Side-chain substitutions in a minibinder against a RES family NAD+ phosphorylase

The target is a RES family NAD+ phosphorylase from Chitinophaga sp. XS-30.

Target sequence: MDYLKMTITMNLKLHQLSTREYSADPTGFAARFVTGRWHDIGDRCIYTCLRRSQCLIEFSRGGYHFDQELHDMVFTIFDVPGGSLREFAESELPPEWRTWPRPEAARAFGSRILKAADTLVVSFPSAVFPDERIYLINPRHDLIRSVRIMGVENLDTSLYI

Starting binder sequence: MDLLEAFDDLKRLYDRLVKNIKGIDDELLLSFITMLRILILLFIKKSPEIKDFYEKNKKYLYSKDAEKLREFFIKNAESIEEILEEIYKKIKE

A model of the two together, with the target as the first chain:
């Protein structure tokens, strides 16, 4: 079996946490109005995690006011081609990338990467859990057309029983 | 969402905060209180203990004032640990 052939066919299942208003939107439009650790005002991107619960830790404060009632919070599940991914090692990052307040150097680094759009997905180590990673989907990349939304799930399904 | 996985994440964050309460990053403290609030709200209708904790501490659970939250965490550590145990118990039920 050819490992390269198998690798090319694998997709990523990535989870975004947001209010319903900003859910299921592969354009990354909402990100343009705020900054994050890896993007600046005007950049389009979608912050995601491999695990739903990781989203809660990583993105519960969001770029937008994530202080609403739970029933307005949803996960968008993206099915993403895995063959266009760049994973940055910690040694490639600005020296103080994980600090708080979020450093301008990390924001500028991520913004340059997003603007270059060399891959559909870029991945950085998590500032919260150093052995885990976050994934930014870049809507500027041509492969954005191959990203599918597999579903939108309420954060607390018990609120709808 | 896997509620045991969510609890484990919250507990991992709690353990980091306890080890370095004076040097706690404001962002991590805000992440902790937000995640704690989310798990509380998921079980508030199923546990009188969780409901009581919520009602008593509502202003802290919704606060974005890191200095106030640091004081809350320090002064209420035992109560926070008790509510973490109650949440875990409800997840296992």
């Amino acid at each position: 079996m050819d490992y390269l052939k198998m690798t090319i066919t694998m997709n990523l299942k990535l989870h975004q946490l947001s209010t319903r208003e900003y859910s299921a939107d592969p354009t990354g439009f909402a990100a343009r109005f705020v900054t994050g650790r890896w993007h600046d005002i005007g950049d389009r991107c979608i912050y995601t995690c491999l695990r739903r619960s990781q989203c809660l830790i990583e993105f519960s404060r969001g770029g937008y006011h994530f202080d609403q009632e739970l029933h307005d919070m949803v996960f968008t599940i993206f099915d993403v081609p895995g063959g266009s991914l760049r994973e940055f090692a910690e040694s490639e990052l600005p020296p103080e990338w994980r600090t708080w307040p979020r450093p301008e150097a990390a924001r500028a680094f991520g913004s340059r990467i997003l603007k270059a759009a060399d891959t559909l997905v870029v991945s950085f180590p998590s500032a919260v859990f150093p052995d885990e990673r976050i994934y930014l989907i870049n809507p500027r990349h041509d492969l954005i057309r191959s990203v599918r939304i597999m579903g939108v799930e309420n954060l607390d399904t018990s609120l709808y029983i | 969402m896997d509620l045991l996985e969510a609890f484990d994440d919250l507990k991992r964050l709690y353990d980091r905060l306890v080890k370095n309460i004076k040097g706690i990053d404001d962002e991590l403290l805000l992440s902790f209180i937000t995640m704690l609030r989310i798990l509380i709200l998921l079980f508030i209708k199923k546990s009188p203990e969780i409901k009581d904790f919520y009602e008593k501490n509502k202003k802290y659970l919704y606060s974005k004032d890191a200095e106030k939250l640091r004081e809350f965490f320090i002064k209420n550590a035992e109560s926070i640990e008790e509510i973490l145990e109650e949440i875990y118990k409800k997840i296992k039920e």

All structures and outcomes described here are computed predictions that have not been checked by experiment.

Design 1 introduces Glu5Asp + Ala6Glu into helix 1 of the starting binder, the initial reference, and is predicted to bind far worse. In the reference, Glu5 forms a salt bridge with target Arg51, and Ala6 grazes target Ser53. The shorter aspartate may reach the arginine poorly, but the model cannot place this variant reliably, so its contacts are unknown.

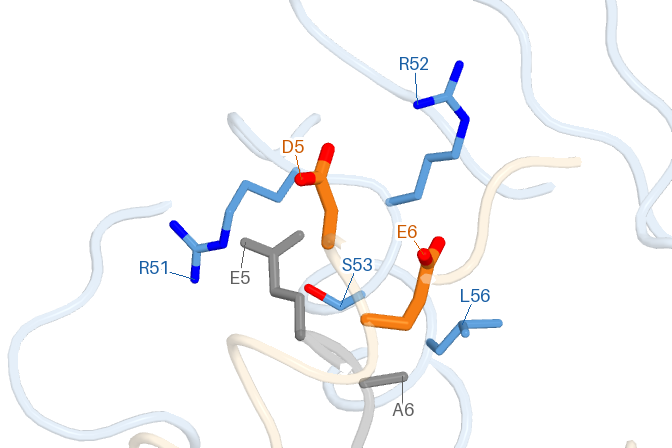
Glu5Asp + Ala6Glu near target Arg51, Arg52 and Ser53, with old side chains gray, new ones orange and target residues blue. Only one of the repeated predictions is pictured each time, with dashes for its possible hydrogen bonds; the text follows the consensus of the predictions, so the two can differ.

Design 2, Asp9Asn + Arg16Lys, is a poorer predicted binder than the reference. Neutral Asn9 still touches target Phe129 but gives up the salt bridge to Arg51 and the hydrogen bond to Ser53. Lys16 lacks the arginine's hydrogen bond to the backbone of target Val128. Either substitution could account for the decline.

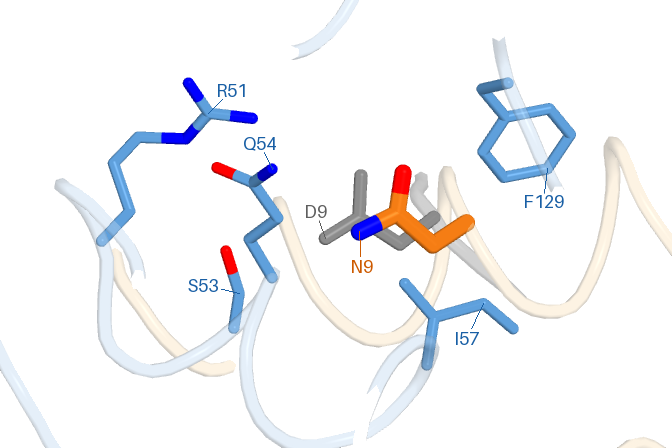
Asp9Asn beside target Arg51, Ser53 and Phe129.

In design 3, Ala6Glu + Leu13Lys is expected to hurt greatly. Glu6 gains a salt bridge to target Arg52, and Lys13, replacing a leucine against target Ile57, gains one to Glu132. However, the binder shifts, and its Asp9 and Arg12 lose contact with target Phe129. The new charge pairs apparently cannot make up for the disturbed fit.

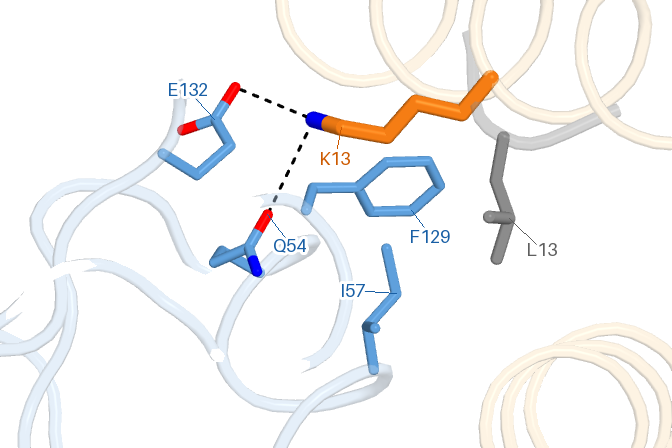
Leu13Lys among target Gln54, Ile57, Phe129 and Glu132, with the old binder superimposed on the new pose.

Design 4 places Thr34Glu + Leu42Phe in helix 2 and is less likely to bind, by the model. Thr34 rests against target Ser60, whereas Glu34 finds no lasting partner. Phe42 meets target Leu159 in place of Leu70 and Asp156. The starting binder remains the reference.

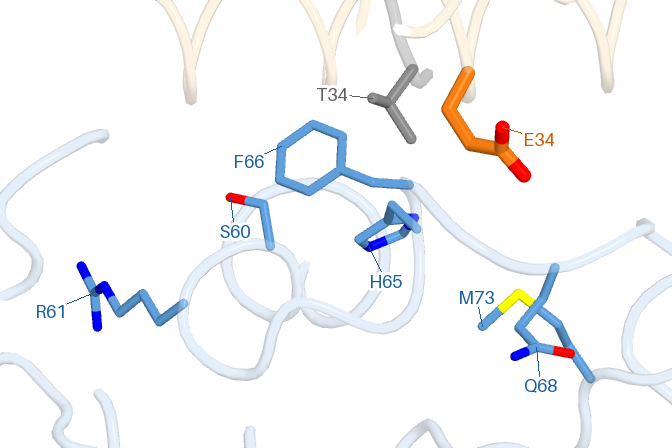
Thr34Glu near target Ser60, Arg61 and Phe66.

Design 5, Glu27Val + Ile33Val + Ala66Pro, is predicted to bind better. Glu27 forms salt bridges with target Arg37, Arg61 and Arg102, while Val27 lies against target Thr99, Trp100 and Ala127. A compact nonpolar group may suit this patch because it avoids the cost of stripping water from a charge. Val33 has no stable target contact and Pro66 only brushes target Trp100, but their contributions cannot be separated out. All three substitutions enter the new reference.

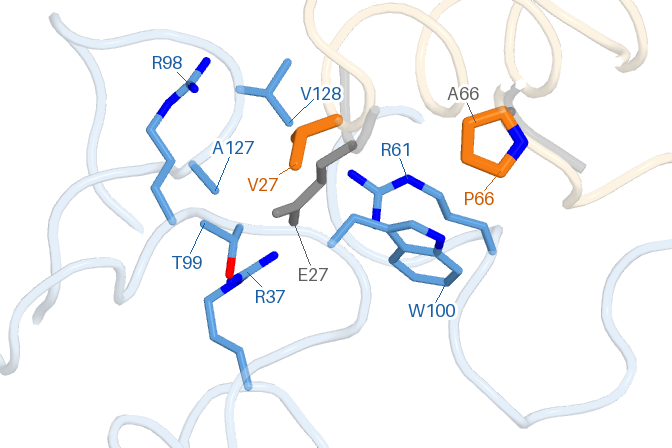
Glu27Val + Ala66Pro near target Arg61, Trp100 and Ala127, with the old binder superimposed on the new pose.

Design 6 adds the loop substitutions Lys64Asp + Glu93Ser, which are predicted to be advantageous. The contacts explain little. Lys64 skims target Trp100, Asp64 skims both Trp100 and Arg61, and binder position 93 has no consistent partner in either form. An acid may simply be more comfortable than a lysine near the arginine. This design becomes the reference.

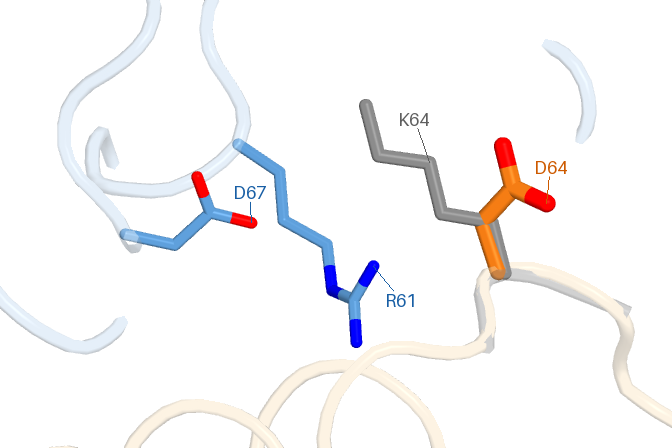
Lys64Asp with target Arg61 and Asp67.

Design 7, Ile38Trp + Leu41Asp + Tyr62His, is predicted to bind worse. Trp38 keeps the contact with target Leu56 and adds Leu70 and Leu155, while His62, like the tyrosine, touches target Asp67. Asp41 sets a charge against target Leu70 where there was a leucine, a mismatch that may outweigh the added packing.

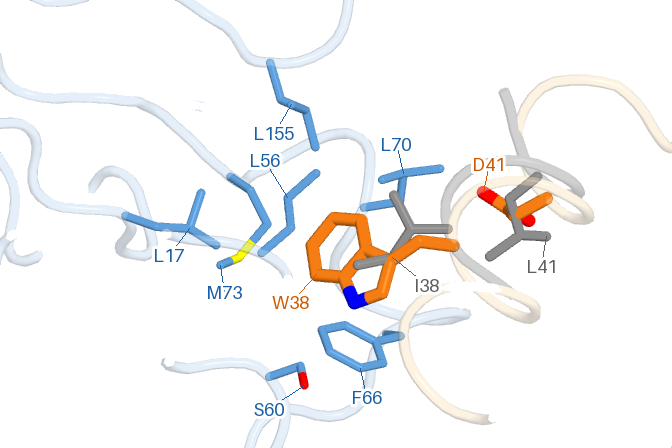
Ile38Trp + Leu41Asp near target Leu56, Leu70 and Leu155.

Val27Ile + Leu28Phe + Leu30Glu makes design 8 a poorer predicted binder. Ile27 contacts target Trp100 instead of Ala127 and Val128, and Phe28 reaches target Arg98 as well as Val128. Glu30 turns the leucine's packing against target Arg61 into a salt bridge. The smaller or less polar originals appear to fit better as a set.

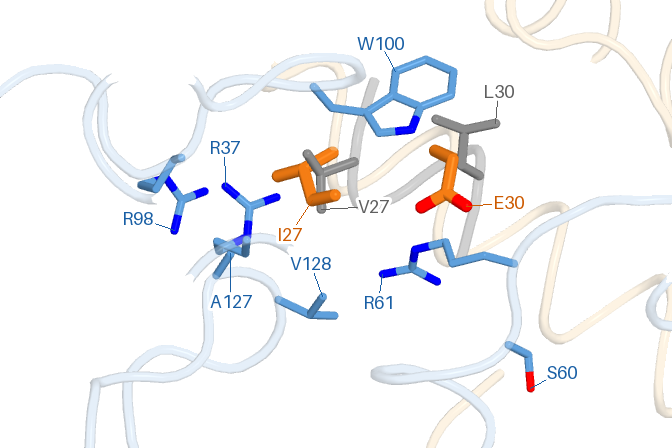
Val27Ile + Leu30Glu among target Arg61, Trp100, Ala127 and Val128.

In design 9, Arg12Met + Val27Leu is predicted to be damaging. Met12 preserves packing with target Phe129 but cannot form the arginine's salt bridges to Asp131 and Glu132. Leu27 retains target Ala127 and Val128 and adds Trp100. The lost charge pairs are a plausible cause, although the larger leucine may also contribute.

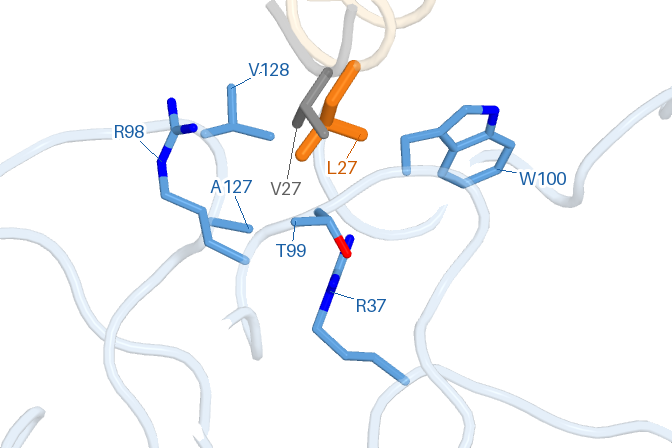
Val27Leu beside target Trp100, Ala127 and Val128.

Design 10, Leu13Phe + Thr34Gln, is far less likely to bind, by the model. Phe13 adds target Val128 to the leucine's partners, Ile57 and Phe129. Gln34 exchanges the threonine's contacts with target Ser60 and Arg61 for hydrogen bonds to the backbone of Leu56 and Ile57. Both side chains grow, so crowding is a possible explanation.

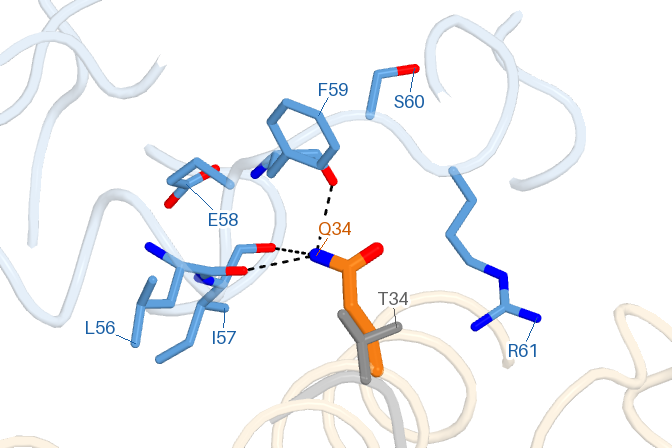
Thr34Gln beside the target segment from Leu56 to Arg61.

Design 11 carries Glu5Ala + Val33Leu, which is expected to hurt. Ala5 loses the salt bridge to target Arg51 and merely grazes Ser53, while binder position 33 still makes no lasting contact. The missing acid is the likelier cause, even though binder Asp64 gains a salt bridge to target Arg61.

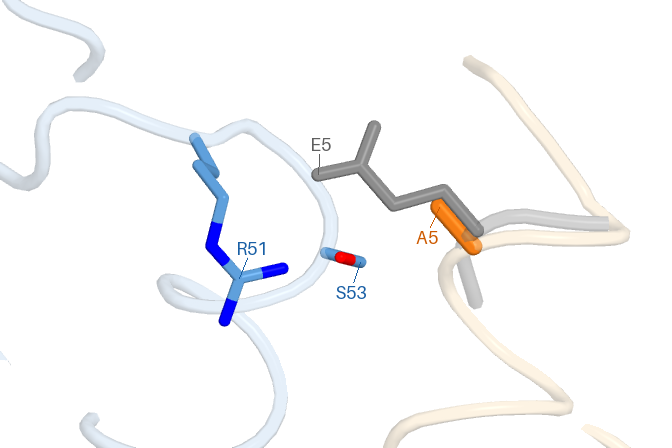
Glu5Ala with target Arg51 and Ser53.

With Leu13Phe + Leu30Ile, design 12 is predicted to bind worse. Phe13 again adds target Val128, but nearby binder Asp9 loses contact with target Ile57. Ile30 keeps target Trp100 and lets go of Arg61. The decline is milder than in design 10, which shares Phe13, suggesting that Gln34 is more costly than Ile30.

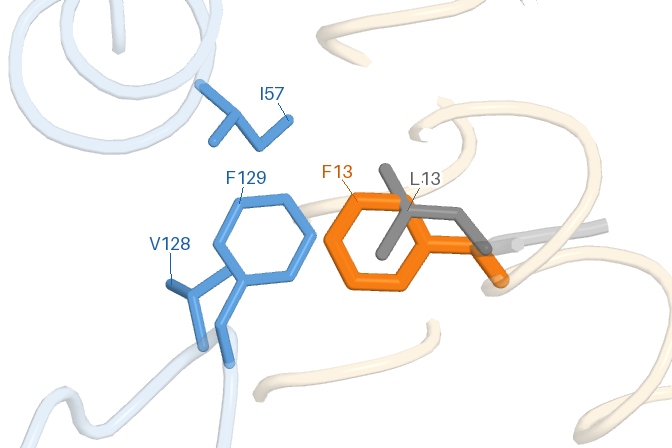
Leu13Phe among target Ile57, Val128 and Phe129.

Design 13, Asp9Tyr + Leu41Arg, is a poorer predicted binder. Tyr9 covers more surface and hydrogen bonds to target Arg51 and Glu132, but forfeits the aspartate's salt bridge to Arg51. Arg41 takes the leucine's place against target Leu70. Together with design 7, this hints that charge of either sign is unsuitable there.

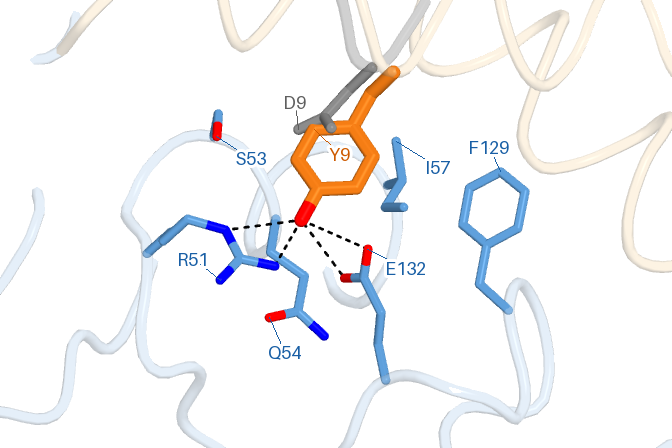
Asp9Tyr near target Arg51, Ser53, Phe129 and Glu132.

In design 14, Arg16Glu + Val27Tyr + Pro66Tyr is predicted to be damaging. Glu16 loses the arginine's contacts with target Val128 and Pro130. Tyr27 and Tyr66 gain hydrogen bonds to target Arg61 and Trp100, respectively, but binder Leu28 comes away from target Val128, perhaps displaced by the added bulk. Design 6 remains the reference.

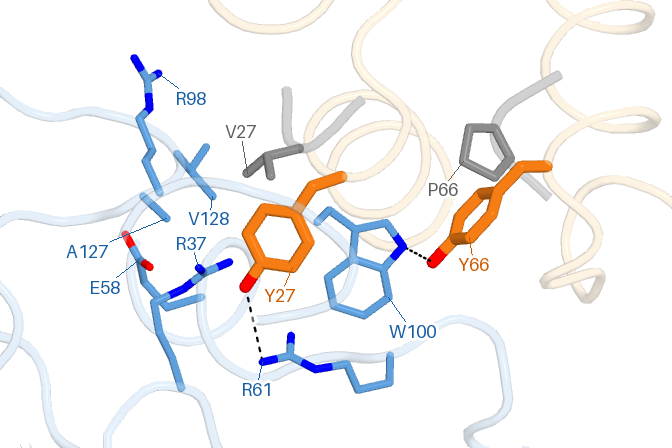
Val27Tyr + Pro66Tyr near target Arg61, Trp100 and Val128.

Design 15, Ser31Ala + Thr34Gly, is predicted to bind better. Ala31 lies against target Val128 as the serine does, and Gly34 largely gives up the threonine's contacts with target Ser60 and Arg61. In return, binder Arg37 hydrogen bonds to the backbone of target Ser60, and binder Ile38 packs against that serine. Although glycine usually destabilizes helices, the smaller residues may let helix 2 settle closer. Both substitutions are kept.

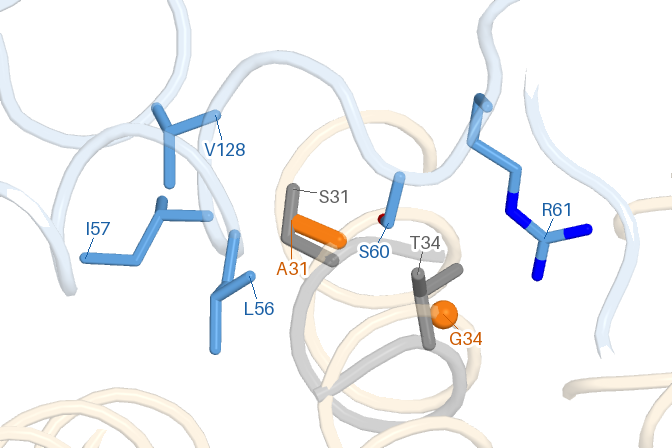
Ser31Ala + Thr34Gly facing target Ile57, Ser60, Arg61 and Val128.

Design 15 is the best overall and a far better predicted binder than the starting sequence. It carries Glu27Val + Ser31Ala + Ile33Val + Thr34Gly + Lys64Asp + Ala66Pro + Glu93Ser.

Final binder sequence: MDLLEAFDDLKRLYDRLVKNIKGIDDVLLLAFVGMLRILILLFIKKSPEIKDFYEKNKKYLYSDDPEKLREFFIKNAESIEEILEEIYKKIKS

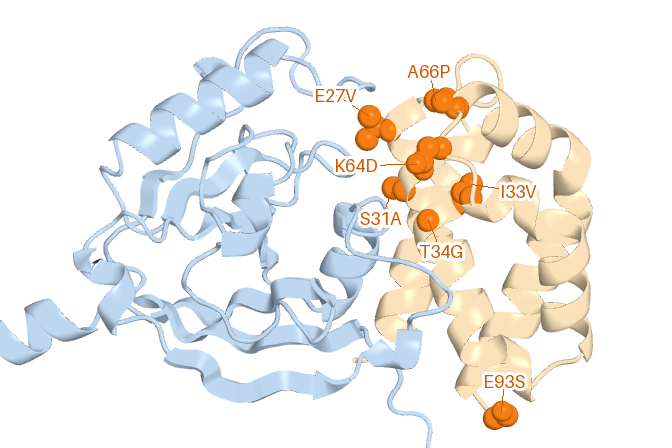
The final complex, with the target pale blue, the binder pale orange and side chains that differ from the start as orange spheres.

On binder helix 1, the predictions favor complementary charges: Glu5 and Asp9 for target Arg51, and Arg12 for target Glu132. Beside them, they favor keeping Leu13 and Arg16 against target Phe129. On helix 2, they favor compact Val27 and Leu28 near target Val128, Leu30 against target Arg61 and Trp100, and very small residues at positions 31 and 34. Nonpolar Met35, Ile38, Leu41 and Leu42 cover target Leu56, Ile57 and Leu70, and an acid at binder position 64 complements target Arg61.

The predictions disfavor removing the helix 1 charges, placing glutamate at position 6, enlarging the final residues at 13, 27 or 34, and putting a charge at 41. Because substitutions are tested in groups, these individual preferences remain inferences. Extra salt bridges and larger side chains repeatedly accompany poorer predicted binding, so the model appears to favor a close fit of small and aliphatic residues, flanked by well-placed charges.